Researcher: The target is a pyridoxamine 5'-phosphate oxidase family protein from Actinomycetota: MSIAVELSDLPDTLAPYPWGYLVTVGPDLRAHVLAVPTRFLGGTFLFEAGRSTRANAAARPEVTLVFPPIEPHGYSLLVDGSAVVHDAHIEVRPSTAVLHRPAITASE

The starting design is an 85-residue minibinder: SNKKIEEFAEEIRKIVEKSYSELALEAIIEELKKLLEYAESEGKLDELIRLLKEGKEGEIKEEFEGLSNESISAVQIVIEALQKQ

Modelled complex:
Amino acid sequence: MSIAVELSDLPDTLAPYPWGYLVTVGPDLRAHVLAVPTRFLGGTFLFEAGRSTRANAAARPEVTLVFPPIEPHGYSLLVDGSAVVHDAHIEVRPSTAVLHRPAITASE
Amino acid sequence: SNKKIEEFAEEIRKIVEKSYSELALEAIIEELKKLLEYAESEGKLDELIRLLKEGKEGEIKEEFEGLSNESISAVQIVIEALQKQ
């Protein structure tokens, strides 16, 4: 189940998500996953990232953030965006955002 | 007051200006100034500056209840900047 989130609503939507995962794609087309604190300012996510994550994002700037729910059966927040890489940091500019939960069995 | 706020914000700007895009940098500094102005209105400006320099994010969250996610983001960035000096 997915609910579209307007980008202007991200500051408020992010409030219940204290951390997430930055997903980047390596040269073998394998996802690399980095746990990150939720940091969002000026319409942009801002993270420290290691060499591997920065190299992936520099080569393949289309990235995804996954913010897991804290509460059982809660929604994850999924954000696709474009990365800009600095010496020790990555900035991710979001392009789309959705709230998502698994299609839990027909017993829902 | 305003002078101390501007001096501290400029100190932080100089530490982090190479680490962020201009748009992100302005957002960080704007949010920092809003928090410092709020702390000043509560008579807590010096305490907030001290806690930022000491890296005491948890104490800041306790002392200033109801911080926005953007304010918490700015606090974390400022603490990291000051710790890396």
């Amino acid at each position: 189940m997915s609910i579209a989130v307007e980008l202007s609503d991200l500051p408020d939507t992010l409030a219940p998500y204290p951390w997430g995962y930055l997903v980047t794609v390596g040269p073998d087309l394998r996802a690399h996953v980095l746990a990150v604190p939720t940091r969002f300012l000026g319409g942009t996510f801002l993270f420290e990232a290691g060499r591997s994550t920065r190299a992936n994002a520099a080569a393949r700037p289309e990235v995804t953030l996954v913010f897991p729910p804290i509460e059982p059966h809660g929604y994850s927040l999924l954000v696709d965006g474009s990365a800009v890489v600095h010496d020790a940091h990555i900035e991710v500019r979001p392009s789309t955002a959705v709230l998502h939960r698994p299609a839990i069995t027909a017993s829902e | 007051s305003n002078k101390k706020i501007e001096e501290f914000a400029e100190e932080i700007r100089k530490i982090v200006e190479k680490s962020y895009s201009e748009l992100a940098l302005e957002a960080i500094i704007e949010e920092l100034k809003k928090l410092l102005e709020y702390a000043e209105s509560e008579g807590k400006l010096d305490e907030l500056i001290r806690l930022l320099k000491e890296g005491k994010e948890g104490e800041i969250k306790e002392e200033f209840e109801g911080l926005s996610n953007e304010s918490i983001s700015a606090v974390q960035i400022v603490i990291e900047a000051l710790q890396k000096q």

Where do they meet?

Modeller: Mostly on the target's strands. The binder's Ile28 rests against target Leu46, and its Glu31, Glu70 and Ser73 against target Leu41. In a binder loop, Tyr20 and Ser21 hydrogen-bond to target His89 and Glu91, respectively. On binder helix 5, Gln76 and Glu80 engage target Arg39, while Lys84 pairs with target Glu48. These structures and all the binding effects, however plausible, are computed rather than measured.

Researcher: What does glycine in place of the binder's Lys18 do?

Modeller: Predicted binding is essentially unchanged, so the starting design remains the incumbent, the best so far. This helix 1 lysine has no consistent partner, and glycine only grazes target Asp87.

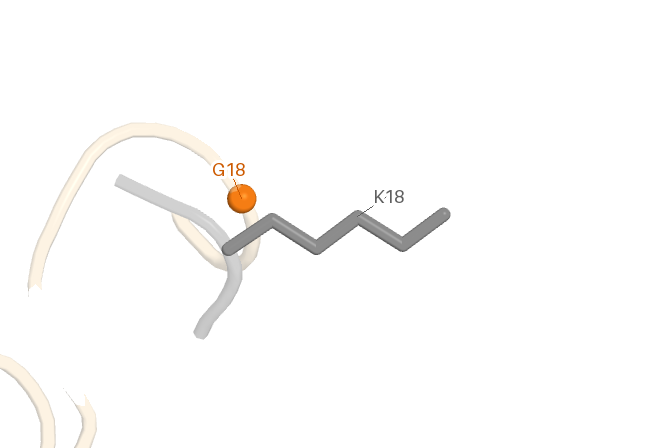
Glycine in place of Lys18, with the old side chain gray and the new orange; target residues, blue in close-ups, are too distant to appear. Throughout, dashed lines are the polar contacts of just the one model drawn; the text follows the consensus of the predictions, so the two can differ.

Researcher: And leucine in place of Glu70, on binder helix 5?

Modeller: That is predicted to weaken binding. Either side chain lies against target Leu41, and binder Ser19 gains contact with target His89, so the contacts don't explain the loss.

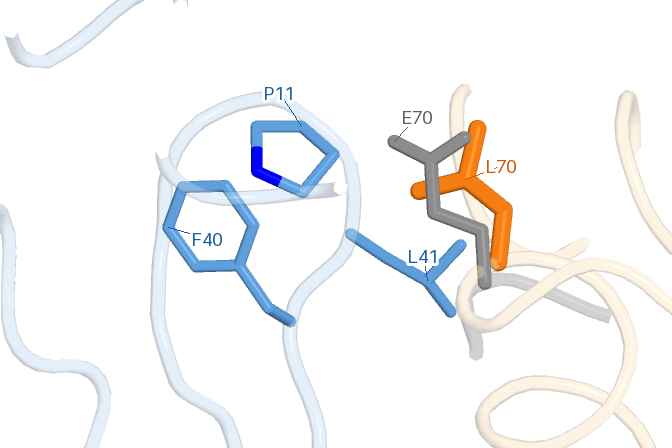
Leucine in place of Glu70, with target Pro11, Phe40 and Leu41.

Researcher: What about leucine in place of Ile77, on the same helix?

Modeller: It is computed to be neutral and isn't kept. Isoleucine skims target Arg39, Leu41 and Leu46, whereas leucine settles against that arginine and Leu46, to no evident benefit.

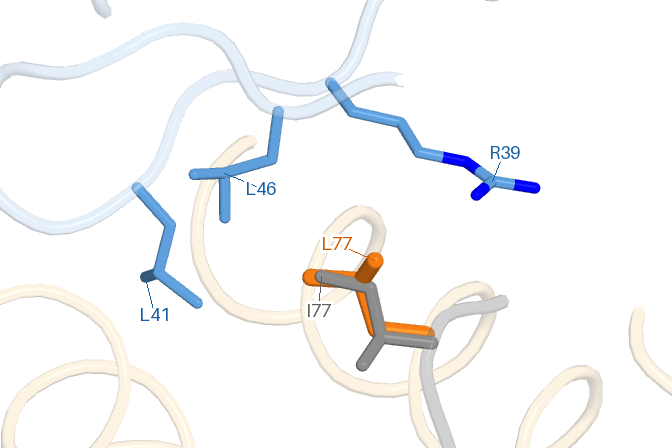
Leucine in place of Ile77, with target Arg39, Leu41 and Leu46.

Researcher: In the binder's loop, how does methionine in place of Tyr20 fare?

Modeller: The variant is predicted to bind more weakly. Tyrosine packs against target Leu46 and His89 and hydrogen-bonds to the histidine. Methionine merely brushes target Leu46, His86 and Glu91. A flexible chain probably cannot replace a flat ring with a polar tip.

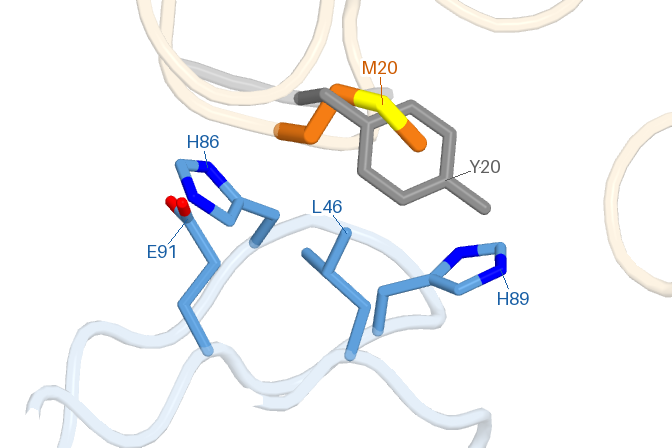
Methionine in place of Tyr20, with target Leu46, His86, His89 and Glu91.

Researcher: And aspartate in place of Glu31, on binder helix 2?

Modeller: It is computed to be highly unfavorable. Glutamate leans on target Leu41, which aspartate, one methylene shorter, may struggle to reach. That is tentative, because the variant cannot be placed reliably on the target.

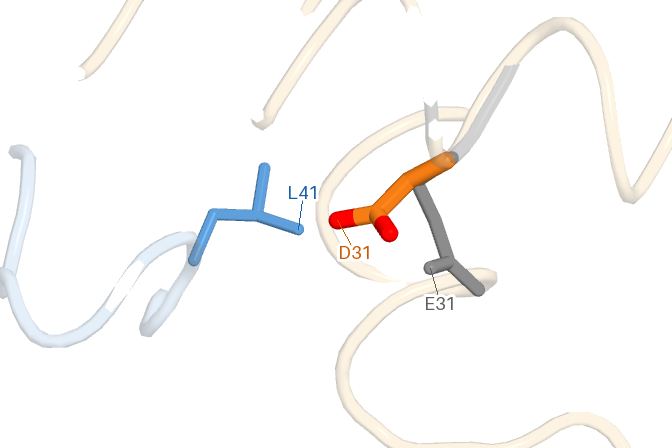
Aspartate in place of Glu31, overlaid on the incumbent's pose, with target Leu41.

Researcher: What comes of glutamate in place of Leu23, also on helix 2?

Modeller: Predicted binding stays level, and the incumbent stands. Glutamate turns a glancing contact with target Arg93 into a salt bridge, but the cost of stripping water from both charges may cancel the gain.

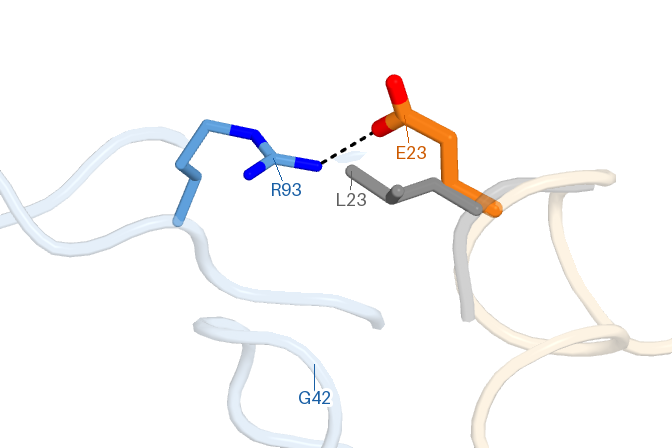
Glutamate in place of Leu23, with target Gly42 and Arg93.

Researcher: How about asparagine in place of Ser19, on binder helix 1?

Modeller: The mutation is computed to make little difference and is set aside. Serine lightly touches target His86 and His89; asparagine sits more fully against the latter, apparently without adding much.

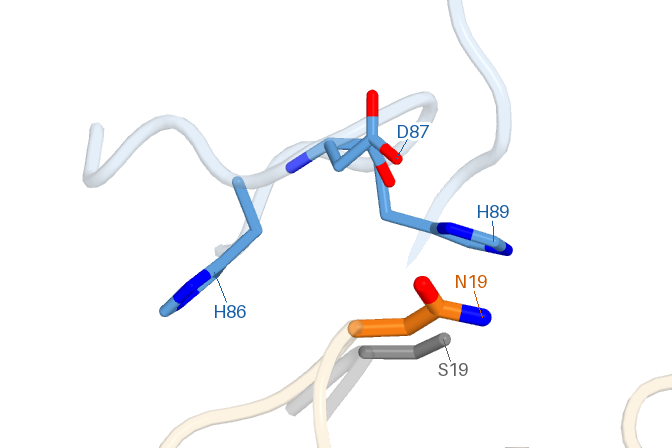
Asparagine in place of Ser19, with target His86, Asp87 and His89.

Researcher: And methionine in place of Ala27, on binder helix 2?

Modeller: That design is predicted to bind more weakly. Methionine presses against target Leu41 and Gly42, which alanine scarcely reaches. Crowding, or the cost of immobilizing a long side chain, could outweigh the added contact.

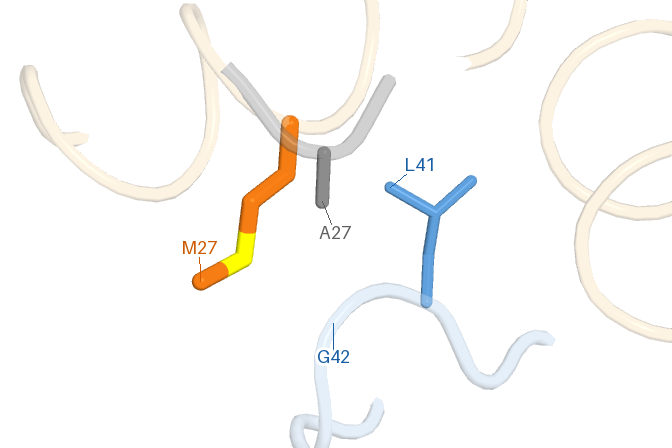
Methionine in place of Ala27, with target Leu41 and Gly42.

Researcher: What does glutamine in place of Asn69 do on binder helix 5?

Modeller: It is predicted to strengthen binding, and this design becomes the incumbent. Asparagine only grazes target Pro11, Leu14 and Phe40. Glutamine hydrogen-bonds to the backbone of target Thr38, probably because its amide reaches farther. Binder Ser19 also gains packing with target His89, and binder Glu70 with target Pro11.

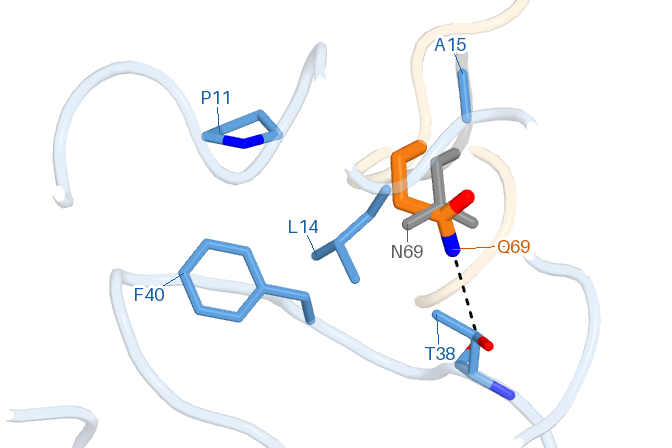
Glutamine in place of Asn69, with target Pro11, Leu14, Ala15, Thr38 and Phe40.

Researcher: On this incumbent, what does aspartate in place of Glu31 do?

Modeller: Again it is predicted to weaken binding greatly. Packing against target Leu41 dwindles to a faint touch, and binder Ser21 loses a backbone hydrogen bond to target His86. Since the charge is unchanged, both rounds suggest that length matters here.

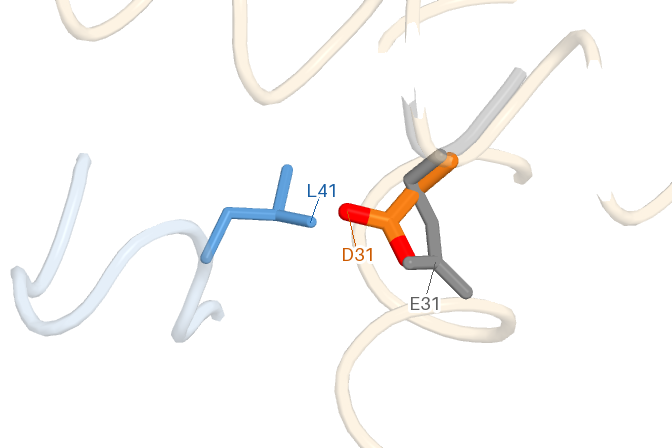
Aspartate in place of Glu31, with target Leu41.

Researcher: And asparagine in place of the binder's Tyr20?

Modeller: It is computed to be unfavorable. The ring's packing and its hydrogen bond to target His89 give way to marginal contacts with target Leu46, His86 and Glu91. Binder Ser21 loses its backbone bond to target His86, and binder Glu80 its packing with target Glu48. Polarity alone seems insufficient.

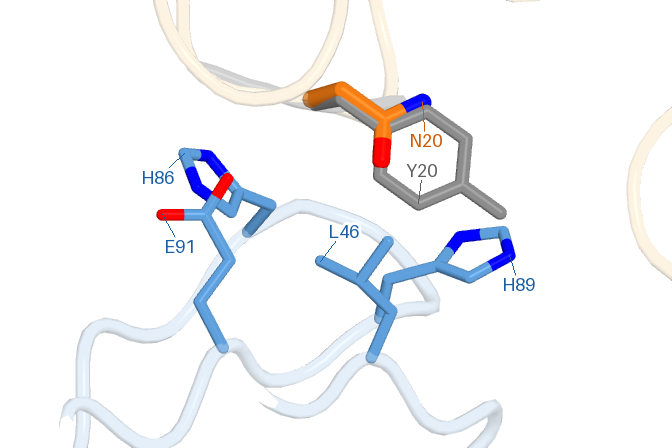
Asparagine in place of Tyr20, with target Leu46, His86, His89 and Glu91.

Researcher: What about tryptophan in place of Gln76, on binder helix 5?

Modeller: The variant is predicted to bind more weakly. Glutamine hydrogen-bonds to target Arg39, while tryptophan simply lies against it. The arginine probably prefers an acceptor such as the amide oxygen, which the indole ring lacks.

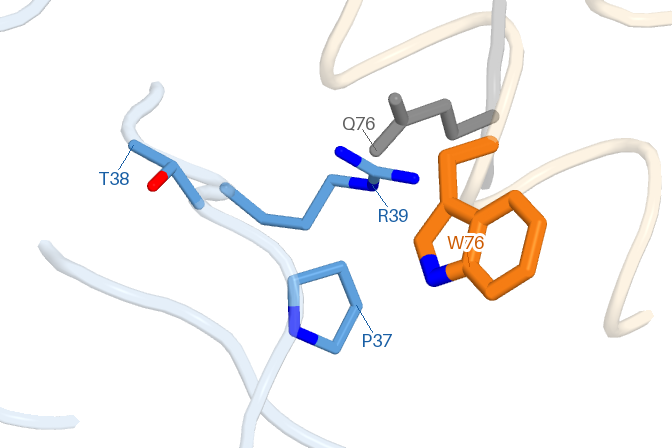
Tryptophan in place of Gln76, with target Pro37, Thr38 and Arg39.

Researcher: How does glycine in place of Lys18 fare on the current incumbent?

Modeller: Here it is computed to be favorable, and it is carried forward with Gln69. Lysine again has no steady partner and glycine hardly reaches target Asp87, but binder Ser19 trades packing against target His89 for a backbone hydrogen bond to it. Binder Tyr20 loses packing with target Leu46, and binder Ser21 its backbone bond to target His86. Glycine may let the neighboring backbone resettle. Its earlier neutral result suggests the effect depends on the rest of the design.

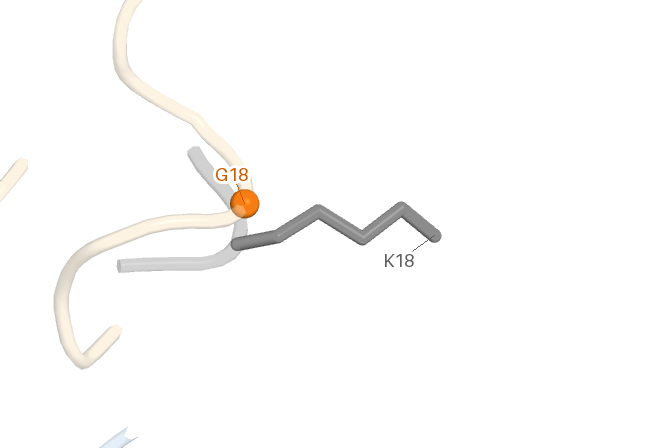
Glycine in place of Lys18, with no target residue near enough to draw.

Researcher: And lysine in place of the binder's Gln69?

Modeller: Predicted binding is about the same, so glutamine stays. Glutamine contacts target Pro11 and bonds to the backbone of target Thr38. Lysine lies along target Leu14, Ala15 and Thr38 and bonds to the backbone of target Tyr17, apparently an even trade.

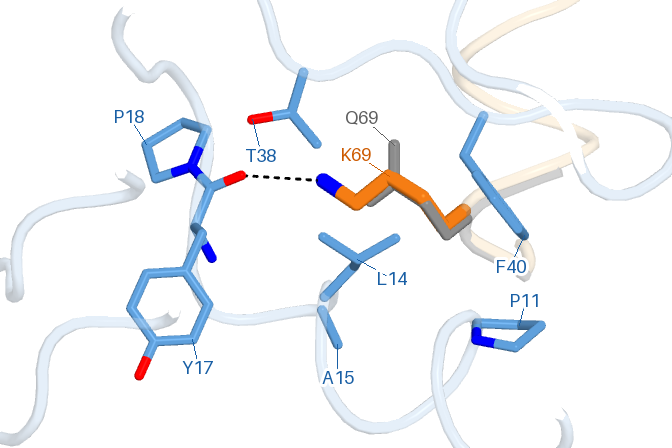
Lysine in place of Gln69, with target residues including Pro11, Leu14, Ala15, Tyr17 and Thr38.

Researcher: What happens with isoleucine in place of Ala74, on binder helix 5?

Modeller: That is predicted to weaken binding sharply. Isoleucine packs against target Leu41, which alanine only brushes, so the contacts alone don't account for it.

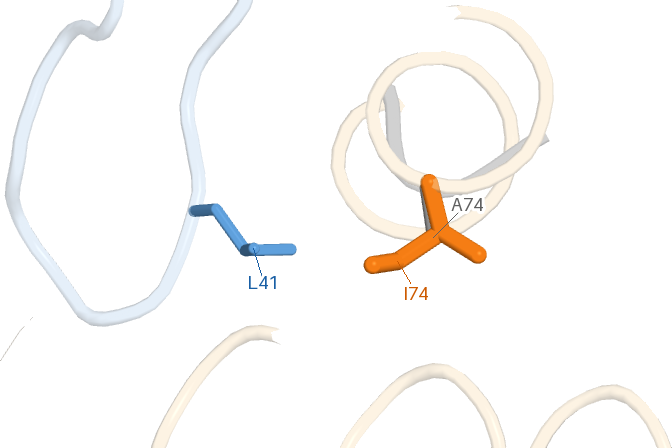
Isoleucine in place of Ala74, with target Leu41.

Researcher: And leucine in place of Ala74?

Modeller: This design is predicted to bind more tightly and becomes the incumbent. Leucine also makes fuller contact with target Leu41. Binder Ile28 joins it there as binder Ser73 withdraws, and binder Tyr20 regains target Leu46. Leucine and isoleucine are the same size, so shape probably decides: isoleucine branches next to the backbone and may fit this helical position poorly.

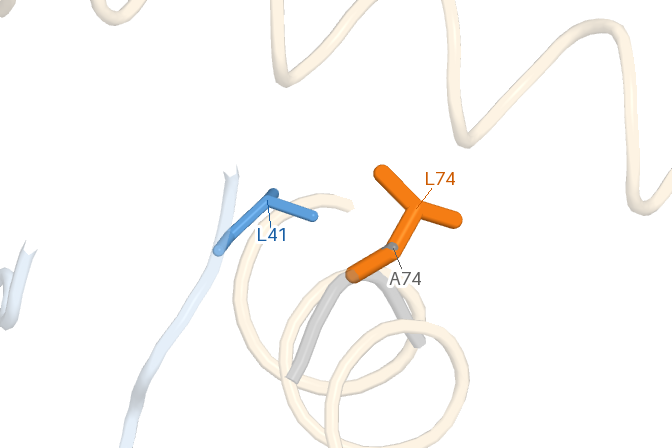
Leucine in place of Ala74, with target Leu41.

Researcher: What about glutamate in place of the binder's Gln76?

Modeller: It is computed to be strongly unfavorable. The hydrogen bond to target Arg39 becomes a salt bridge, but binder Ser19 and Tyr20 lose backbone bonds to target His89 and His86, respectively, while binder Ser21 regains one to the latter. Binder Glu80 already pairs with that arginine and lies near target Glu48, so another acid may concentrate too much negative charge.

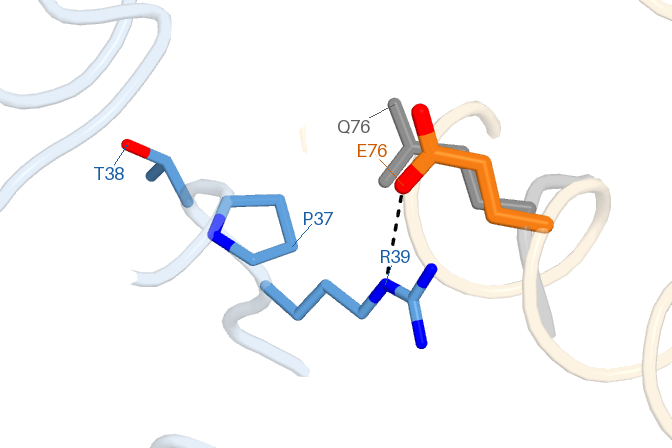
Glutamate in place of Gln76, with target Pro37, Thr38 and Arg39.

Researcher: Which design is best overall?

Modeller: The one with glycine in place of Lys18, glutamine in place of Asn69 and leucine in place of Ala74. It is predicted to bind far more tightly than the start, with a confidently modelled interface: SNKKIEEFAEEIRKIVEGSYSELALEAIIEELKKLLEYAESEGKLDELIRLLKEGKEGEIKEEFEGLSQESISLVQIVIEALQKQ

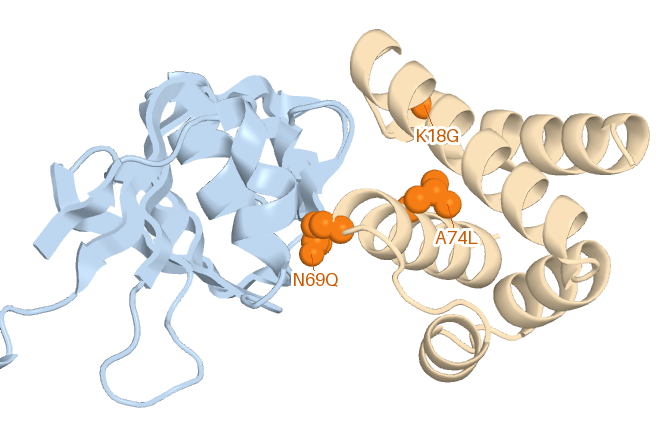
The final complex, with the target pale blue, the binder pale orange and the side chains that differ from the start as orange spheres.

Researcher: So what does this target want from a binder?

Modeller: The predictions favor surrounding target Leu41 with the binder's Leu74, Ile28, Glu31 and Glu70. They favor tyrosine at binder position 20, against target Leu46 and His89, with neighboring serines hydrogen-bonding to target His89 and Glu91. Binder position 69 suits a long donor, glutamine or lysine, that reaches the target backbone, and with glutamine there, glycine suits position 18. Target Arg39 is best met by neutral glutamine at binder position 76. The salt bridges from binder Glu80 and Lys84 persist, though no mutation tests them.

On the binder, the predictions argue against aspartate at 31, methionine or asparagine at 20, methionine at 27, leucine at 70, isoleucine at 74, and tryptophan or glutamate at 76. Reach and shape appear to count for more than simply adding hydrophobic contact or another salt bridge.